The target was the TipAS antibiotic-recognition domain-containing protein from Streptomyces.

Target sequence: MSTTGGCRFAELMVAGTPVDDGAVQAEVDVHYQGVCRFWPPNAAAYKGLGRTYVDDPQFRVNFDRIAEGLAVYQRDAMVVYADARLD

Starting nanobody, numbered sequentially rather than by an antibody scheme: QVQLQESGGGLVQAGGSLRLSCAASGTLFSLLIMGWYRQAPGKERELVAGIDFFGNTLYADSVKSRFTISRDNAKNTVYLQMNSLKPEDTAVYYCAAENLLYGGSEYWGQGTQVTVSS

Folding the sequences together gives this model.
């Protein structure tokens, strides 16, 4: 069962949407702006956050519980965003 | 559902110190990026300090070197140590959090009053 707000990446992933698609990148921007309310990461830091989703078992389990593969999908989308939009 | 409970506010003389605490419950604490905002009467709410999962911190210029944010993951708590307090630090201080799992989520405590008298 999905939560509406937390499942937007999951919906895009299940639909087969590439991580560089404008719809996916718009959702990454929403995520980035949320993080920025407390700490605005640069490109390296934002990519590091995405790596944590995959590499840290607590993060990985919580993301992949929403949809299998979500941690990797969101990490990859964040890398595209960081490369395009952040320094 | 995330709940944030602030404590530690009060009245203090200029030059004094206070320590604010924010206890978080209702989700895995490591999924939260957290911070403190403040709002003085007639002013916009402003970020005071933030801290991420990795321990990286950010401070407003007006509080840099005087305030220290920290987190204790064993107690699910974030602290704001406020030293060398000035009357302009008088405000309601709010604990705030973002859940990294759900983009666009926003959680706030009810606020705690800090009053600095000259």
């Amino acid at each position: 069962m999905s939560t509406t707000g937390g499942c937007r990446f999951a919906e895009l992933m299940v639909a087969g949407t590439p991580v560089d698609d404008g719809a996916v990148q718009a959702e990454v921007d929403v995520h980035y702006q949320g993080v920025c309310r407390f700490w605005p990461p640069n490109a390296a830091a934002y990519k590091g956050l995405g790596r944590t989703y995959v590499d840290d078992p607590q993060f990985r389990v919580n993301f992949d519980r929403i949809a299998e593969g979500l941690a990797v999908y969101q990490r990859d989308a964040m890398v595209v965003y960081a490369d395009a939009r952040l320094d | 559902q995330v709940q944030l409970q602030e404590s530690g506010g009060g009245l203090v003389q200029a030059g004094g110190s206070l320590r604010l605490s924010c206890a978080a419950s209702g989700t895995l604490f490591s999924l939260l990026i957290m911070g403190w905002y403040r709002q003085a009467p007639g002013k916009e709410r402003e970020l005071v300090a933030g801290i991420d999962f990795f321990g990286n911190t950010l401070y407003a210029d007006s509080v840099k070197s005087r305030f220290t944010i920290s987190r204790d993951n064993a107690k699910n708590t974030v602290y704001l140590q406020m030293n060398s307090l000035k009357p302009e630090d008088t405000a309601v201080y709010y604990c705030a959090a973002e859940n990294l799992l759900y983009g666009g989520s926003e959680y706030w405590g009810q606020g705690t009053q800090v009053t600095v008298s000259s």

All structures and binding effects described here were computed, not measured.

## Candidate 1: L28D/S30I

Consider L28D/S30I in CDR1, which improved predicted binding over the starting nanobody and gave the new working design. Binder L28 had rested against target Q58, whereas aspartate met target N62 and formed a salt bridge with R65. At binder position 30, isoleucine traded serine's hydrogen bond to target Q58 for packing against Q58 and F59. Either the charge pair or the added nonpolar contact could have helped.

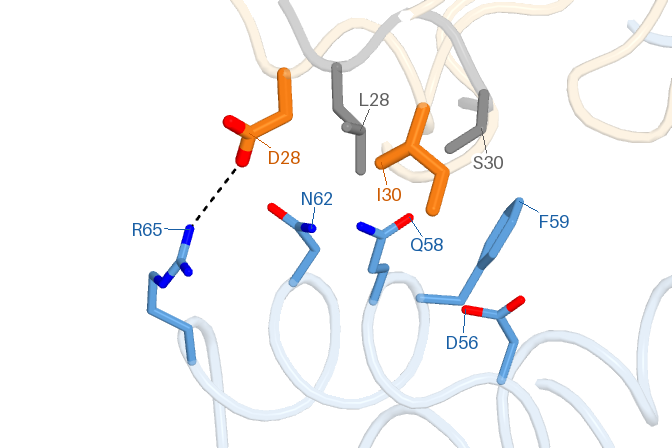
L28D/S30I near target Q58, F59, N62 and R65, with old side chains gray, new ones orange and target residues blue. In every panel, a dashed line is a polar contact in that particular model; some don't hold up in repeat predictions, and the text doesn't count them.

## Candidate 2: F53Y/A96I

Computationally, the binder carrying F53Y/A96I bound comparably to the working design, which was retained. In CDR2, tyrosine kept the contact with target F59 and added a hydrogen bond to Q58. In CDR3, isoleucine lay against target F38, as alanine had. Losses elsewhere may have offset any gain: binder D28 gave up its salt bridge, and binder Y37 shifted its packing from target F38 to R37.

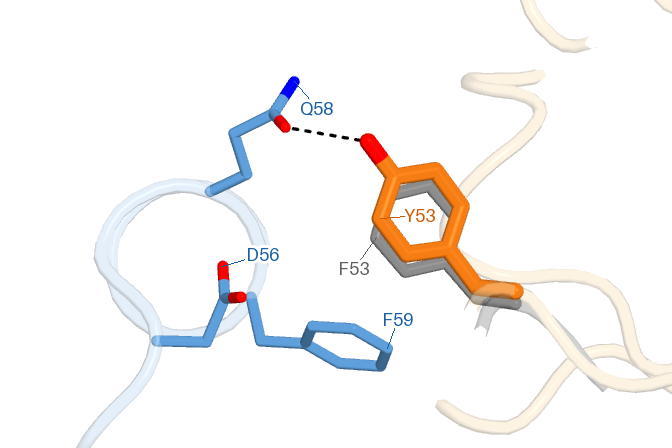
F53Y beside target D56, Q58 and F59.

## Candidate 3: G35R/L58Y/S105Y

Predicted binding strength for the G35R/L58Y/S105Y variant seemed lower than for the working design, so it was set aside. The new CDR2 tyrosine at 58 packed against target F38, but the CDR1 arginine only grazed that ring, and the CDR3 tyrosine at 105 found no steady partner. The nanobody shifted, separating its Y37 and A96 from target F38 and breaking Y37's hydrogen bond to the backbone of target R37. No single substitution could be blamed.

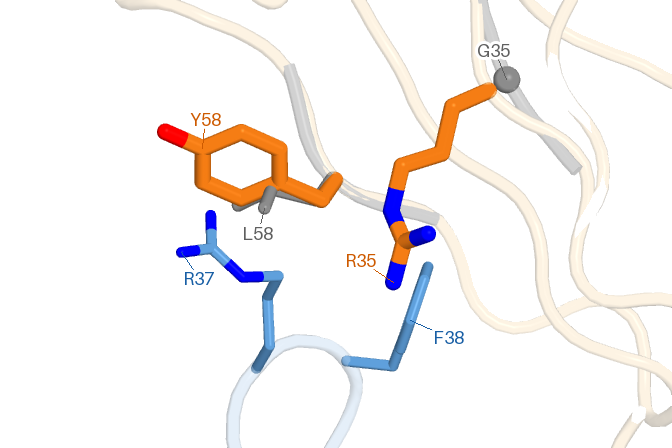
L58Y and G35R near target R37 and F38, with the old binder laid onto the new pose.

## Candidate 4: I30V

Should I30V be adopted, the prediction ran, the target would be held more tightly. It joined the working design. Valine, one carbon smaller, kept this CDR1 position against target F59 but no longer against Q58, and binder D28 lost its salt bridge to target R65. These contacts did not explain the gain, though they suggested that the bridge was dispensable.

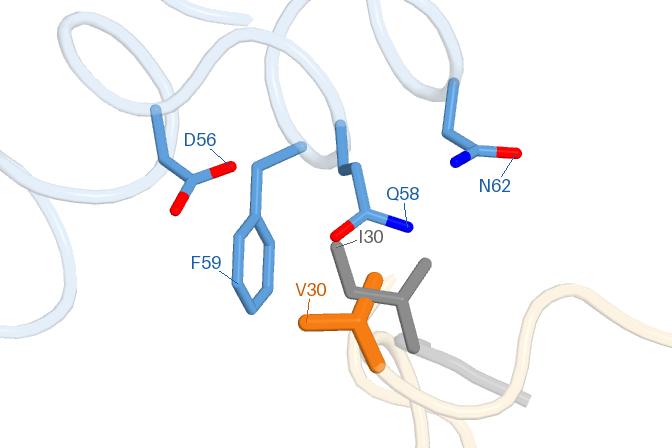
I30V among target D56, Q58, F59 and N62.

## Candidate 5: D52W/T57S

D52W/T57S in CDR2 was predicted to leave the binder about as potent at binding as the working design, and was not kept. Both original residues had only brushed target W39. Tryptophan packed against target W39 and L49, while serine made no lasting contact and binder L31 lost touch with target F63. A larger hydrophobic contact thus brought no net benefit in this pairing.

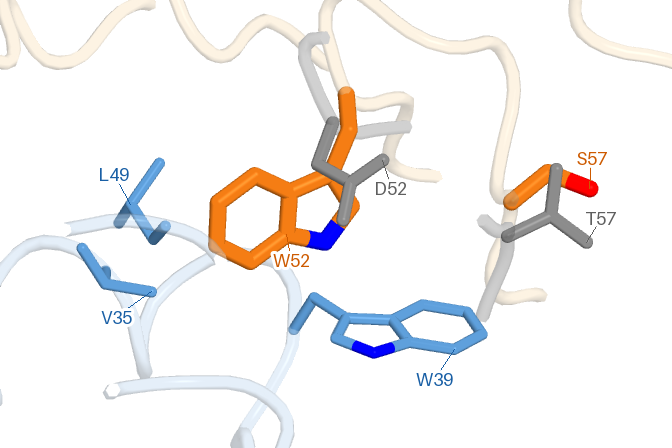
D52W/T57S near target V35, W39 and L49.

## Candidate 6: F53P

Consider F53P in CDR2, which worsened predicted binding and was dropped. Proline still touched target F59, as phenylalanine had, but other contacts rearranged. Binder D28 regained its salt bridge while losing a hydrogen bond to target N62, and binder L31 and N56 parted from target F63 and W39, respectively. Proline restricts the backbone and may have reshaped the loop unfavorably.

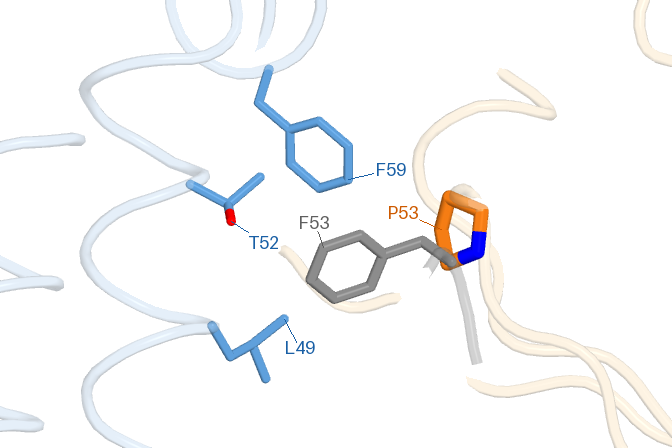
F53P beside target L49, T52 and F59.

## Candidate 7: G50S/E98W/Y102R

Computationally, the binder carrying G50S/E98W/Y102R bound very unfavorably compared with the working design, and was discarded. Beforehand, G50 in CDR2 had skimmed target F38. In CDR3, E98 had packed against target G34 and F38 and formed a salt bridge with R37, while Y102 had touched target C7. The variant could not be placed reliably on the target, so crowding near F38 was only a possible explanation.

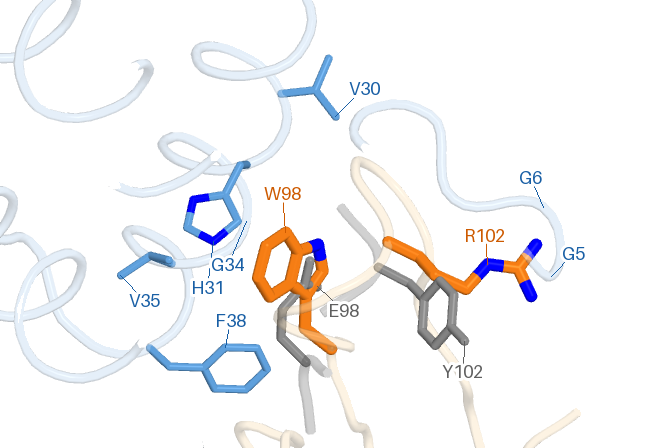
E98W and Y102R with target G5, G6, H31, G34, V35 and F38.

## Candidate 8: S105T

Modelled binding strength for the S105T variant seemed lower than for the working design, so serine stayed. The backbone of this CDR3 residue had hydrogen-bonded to target R37, whereas threonine made no stable contact. Its extra methyl group may have disfavored the local conformation that allowed the bond.

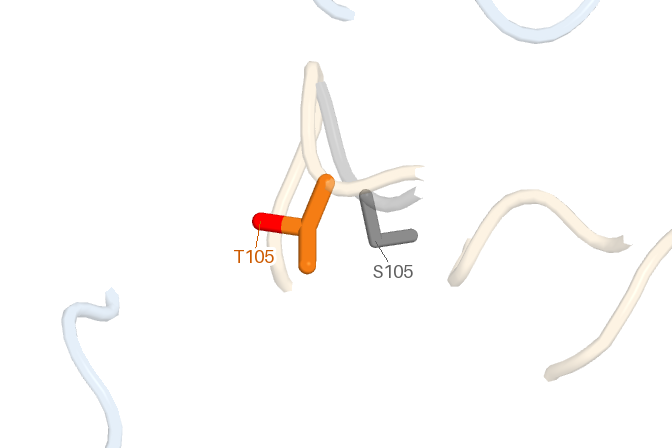
S105T, with no target residue close enough to be drawn.

## Candidate 9: L58N

With L58N adopted, the target was expected to be held more tightly, and this became the working design. Leucine at this CDR2 position had made only glancing contact with target F38, W39 and P40. Asparagine hydrogen-bonded to the backbone of F38 and packed against W39. Backbone groups are often left available where a helix gives way to a loop, as the target's did here, which probably suited a small amide.

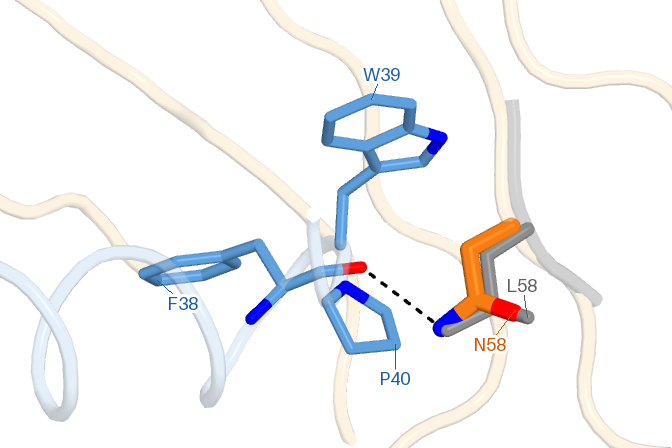
L58N beside target F38, W39 and P40.

## Candidate 10: G50A

G50A in CDR2 was predicted to render the binder less potent at binding than the working design, so glycine remained. Alanine pressed against target F38, which glycine had scarcely reached. Binder L47 and L100 also gained contacts, but binder D28 lost target Q58 and binder L31 lost target F63. Even one methyl group here may have disturbed how CDR1 was seated.

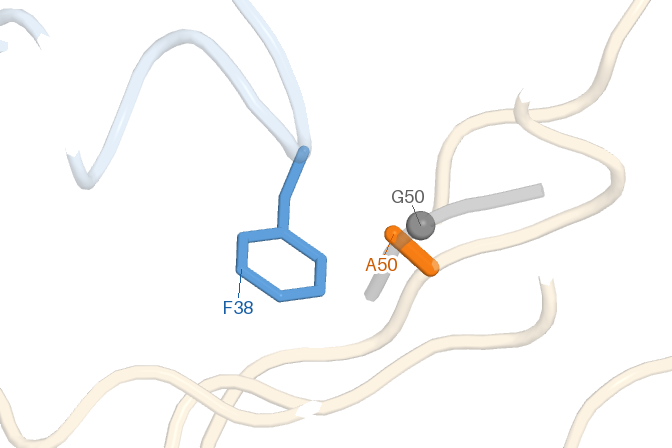
G50A next to target F38.

## Candidate 11: G35I

Consider G35I in CDR1, which greatly worsened predicted binding and was rejected. Glycine had lain just within reach of target F38, while isoleucine only brushed target R37 in a shifted pose. Despite new contacts elsewhere, binder D28 lost its hydrogen bonds to target Q58 and N62. The pose had also moved in the candidate containing G35R, suggesting little room for a large side chain here.

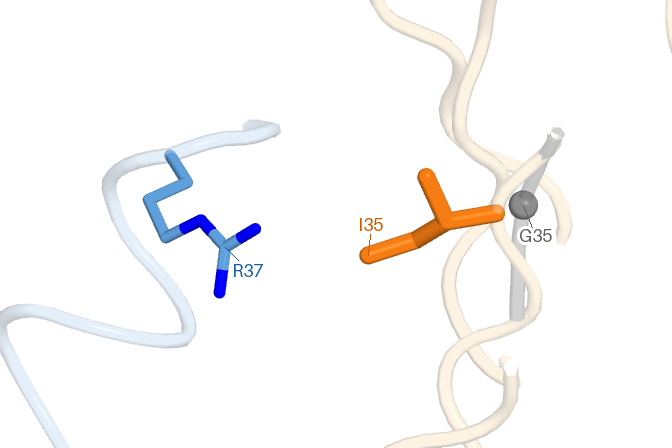
G35I near target R37, with the old binder superimposed on the new pose.

## Candidate 12: V30K/D52L/E98L

Computationally, the binder carrying V30K/D52L/E98L bound favorably compared with the working design, and replaced it. In CDR1, lysine packed against target Q58 and F59, as valine by then did, and added a salt bridge to D56. In CDR2, leucine reached target W39 where aspartate had lacked a steady partner. In CDR3, leucine gave up glutamate's salt bridge to target R37 but added V35 to its contacts with G34 and F38.

Replacing two carboxylates near hydrophobic surface plausibly lowered the cost of shedding water, although the three contributions could not be separated.

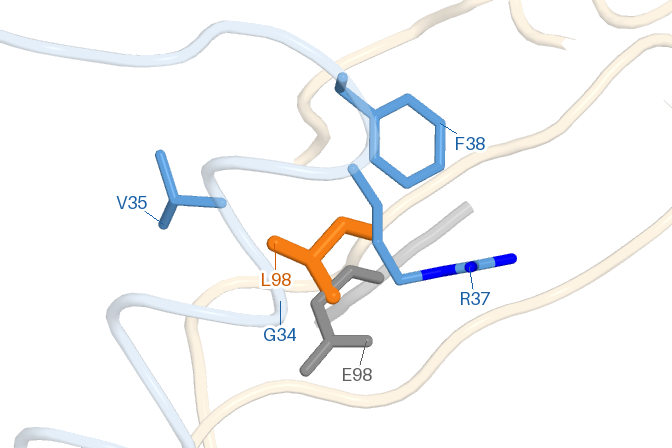
E98L beside target G34, V35, R37 and F38.

## Candidate 13: L31K

Computed binding strength for the L31K variant seemed far lower than for the working design, and leucine was kept. It had packed against target F59 and N62 from CDR1. The new lysine formed a salt bridge with target D56, hydrogen-bonded to Q58 and packed against Q58 and F59, but binder K30 lost all three partners. The adjacent lysines apparently competed for one site.

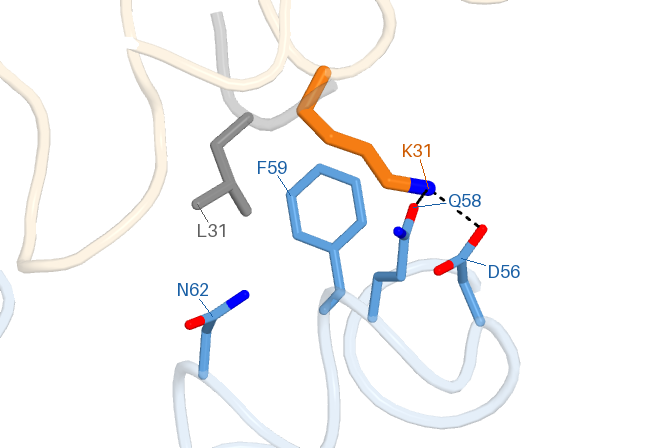
L31K among target D56, Q58, F59 and N62.

## Candidate 14: G50I/L101V

Were G50I/L101V adopted, the target would be held much more weakly, according to the prediction, so neither was carried forward. In CDR2, isoleucine met target W39 in place of glycine's faint contact with F38. In CDR3, the shorter valine kept target N62 and F63 but lost I66. Binder K30 also lost its salt bridge. Crowding at position 50 would agree with G50A, but the shortened side chain at 101 may have contributed.

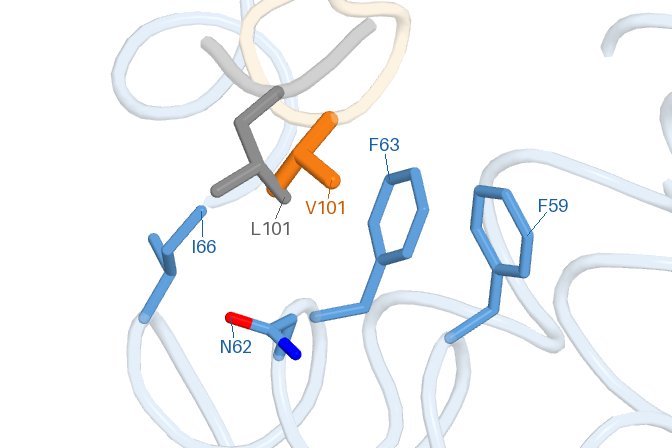
L101V near target F59, N62, F63 and I66.

## Candidate 15: G50D

G50D was predicted to render the binder far less potent at binding than the working design, and was abandoned. No trustworthy pose emerged from which to read contacts. Aspartate presumably brought both bulk and charge close to target F38, where glycine had imposed neither.

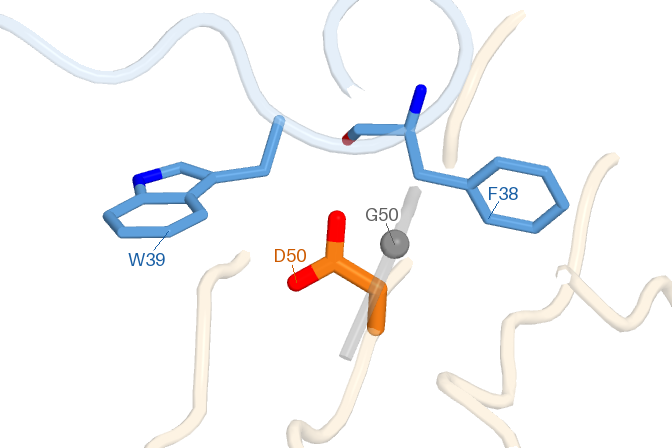
G50D with target F38 and W39.

## Candidate 16: L98F

Consider L98F in CDR3, which left predicted binding about the same, so the working design stood. Phenylalanine covered target G34, V35 and F38 just as leucine had, and binder Y102 gained a contact with target C7. This patch appeared to accept either hydrophobic side chain without rewarding the larger one.

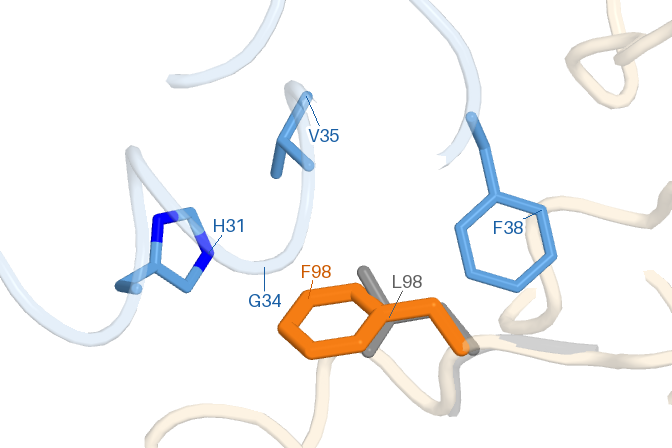
L98F beside target H31, G34, V35 and F38.

## The resulting design

The best design overall was candidate 12, which carried L28D/S30K/D52L/L58N/E98L relative to the starting nanobody. It was predicted to bind far better than that start, through a confidently modelled interface.

Final sequence: QVQLQESGGGLVQAGGSLRLSCAASGTDFKLLIMGWYRQAPGKERELVAGILFFGNTNYADSVKSRFTISRDNAKNTVYLQMNSLKPEDTAVYYCAALNLLYGGSEYWGQGTQVTVSS

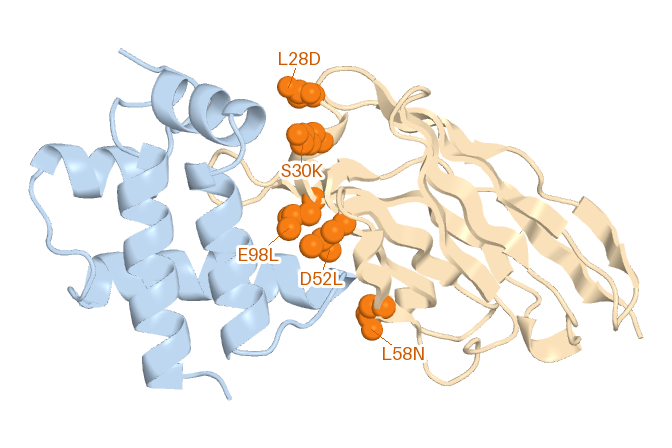
The final complex, with the target pale blue, the binder pale orange and side chains that differ from the start as orange spheres.

## What this target wants

The predictions favored a largely nonpolar surface around target V35, F38 and W39, supplied by binder I33, Y37, L47, L52, A96 and leucine or phenylalanine at 98. Binder Y37 and N58 added hydrogen bonds to the target backbone, and binder E106 paired with target R37.

Along target D56 to I66, they favored a side chain at binder position 30 that could pack against target F59, with lysine also reaching D56, and leucines at binder positions 31 and 101. Binder L100 covered target L49 and Y53.

The predictions argued most consistently for keeping binder G35 and G50 as glycines. They also disfavored a second lysine at 31, proline at 53 and threonine at 105. A new contact alone was a poor guide to predicted binding, since it often came with losses elsewhere.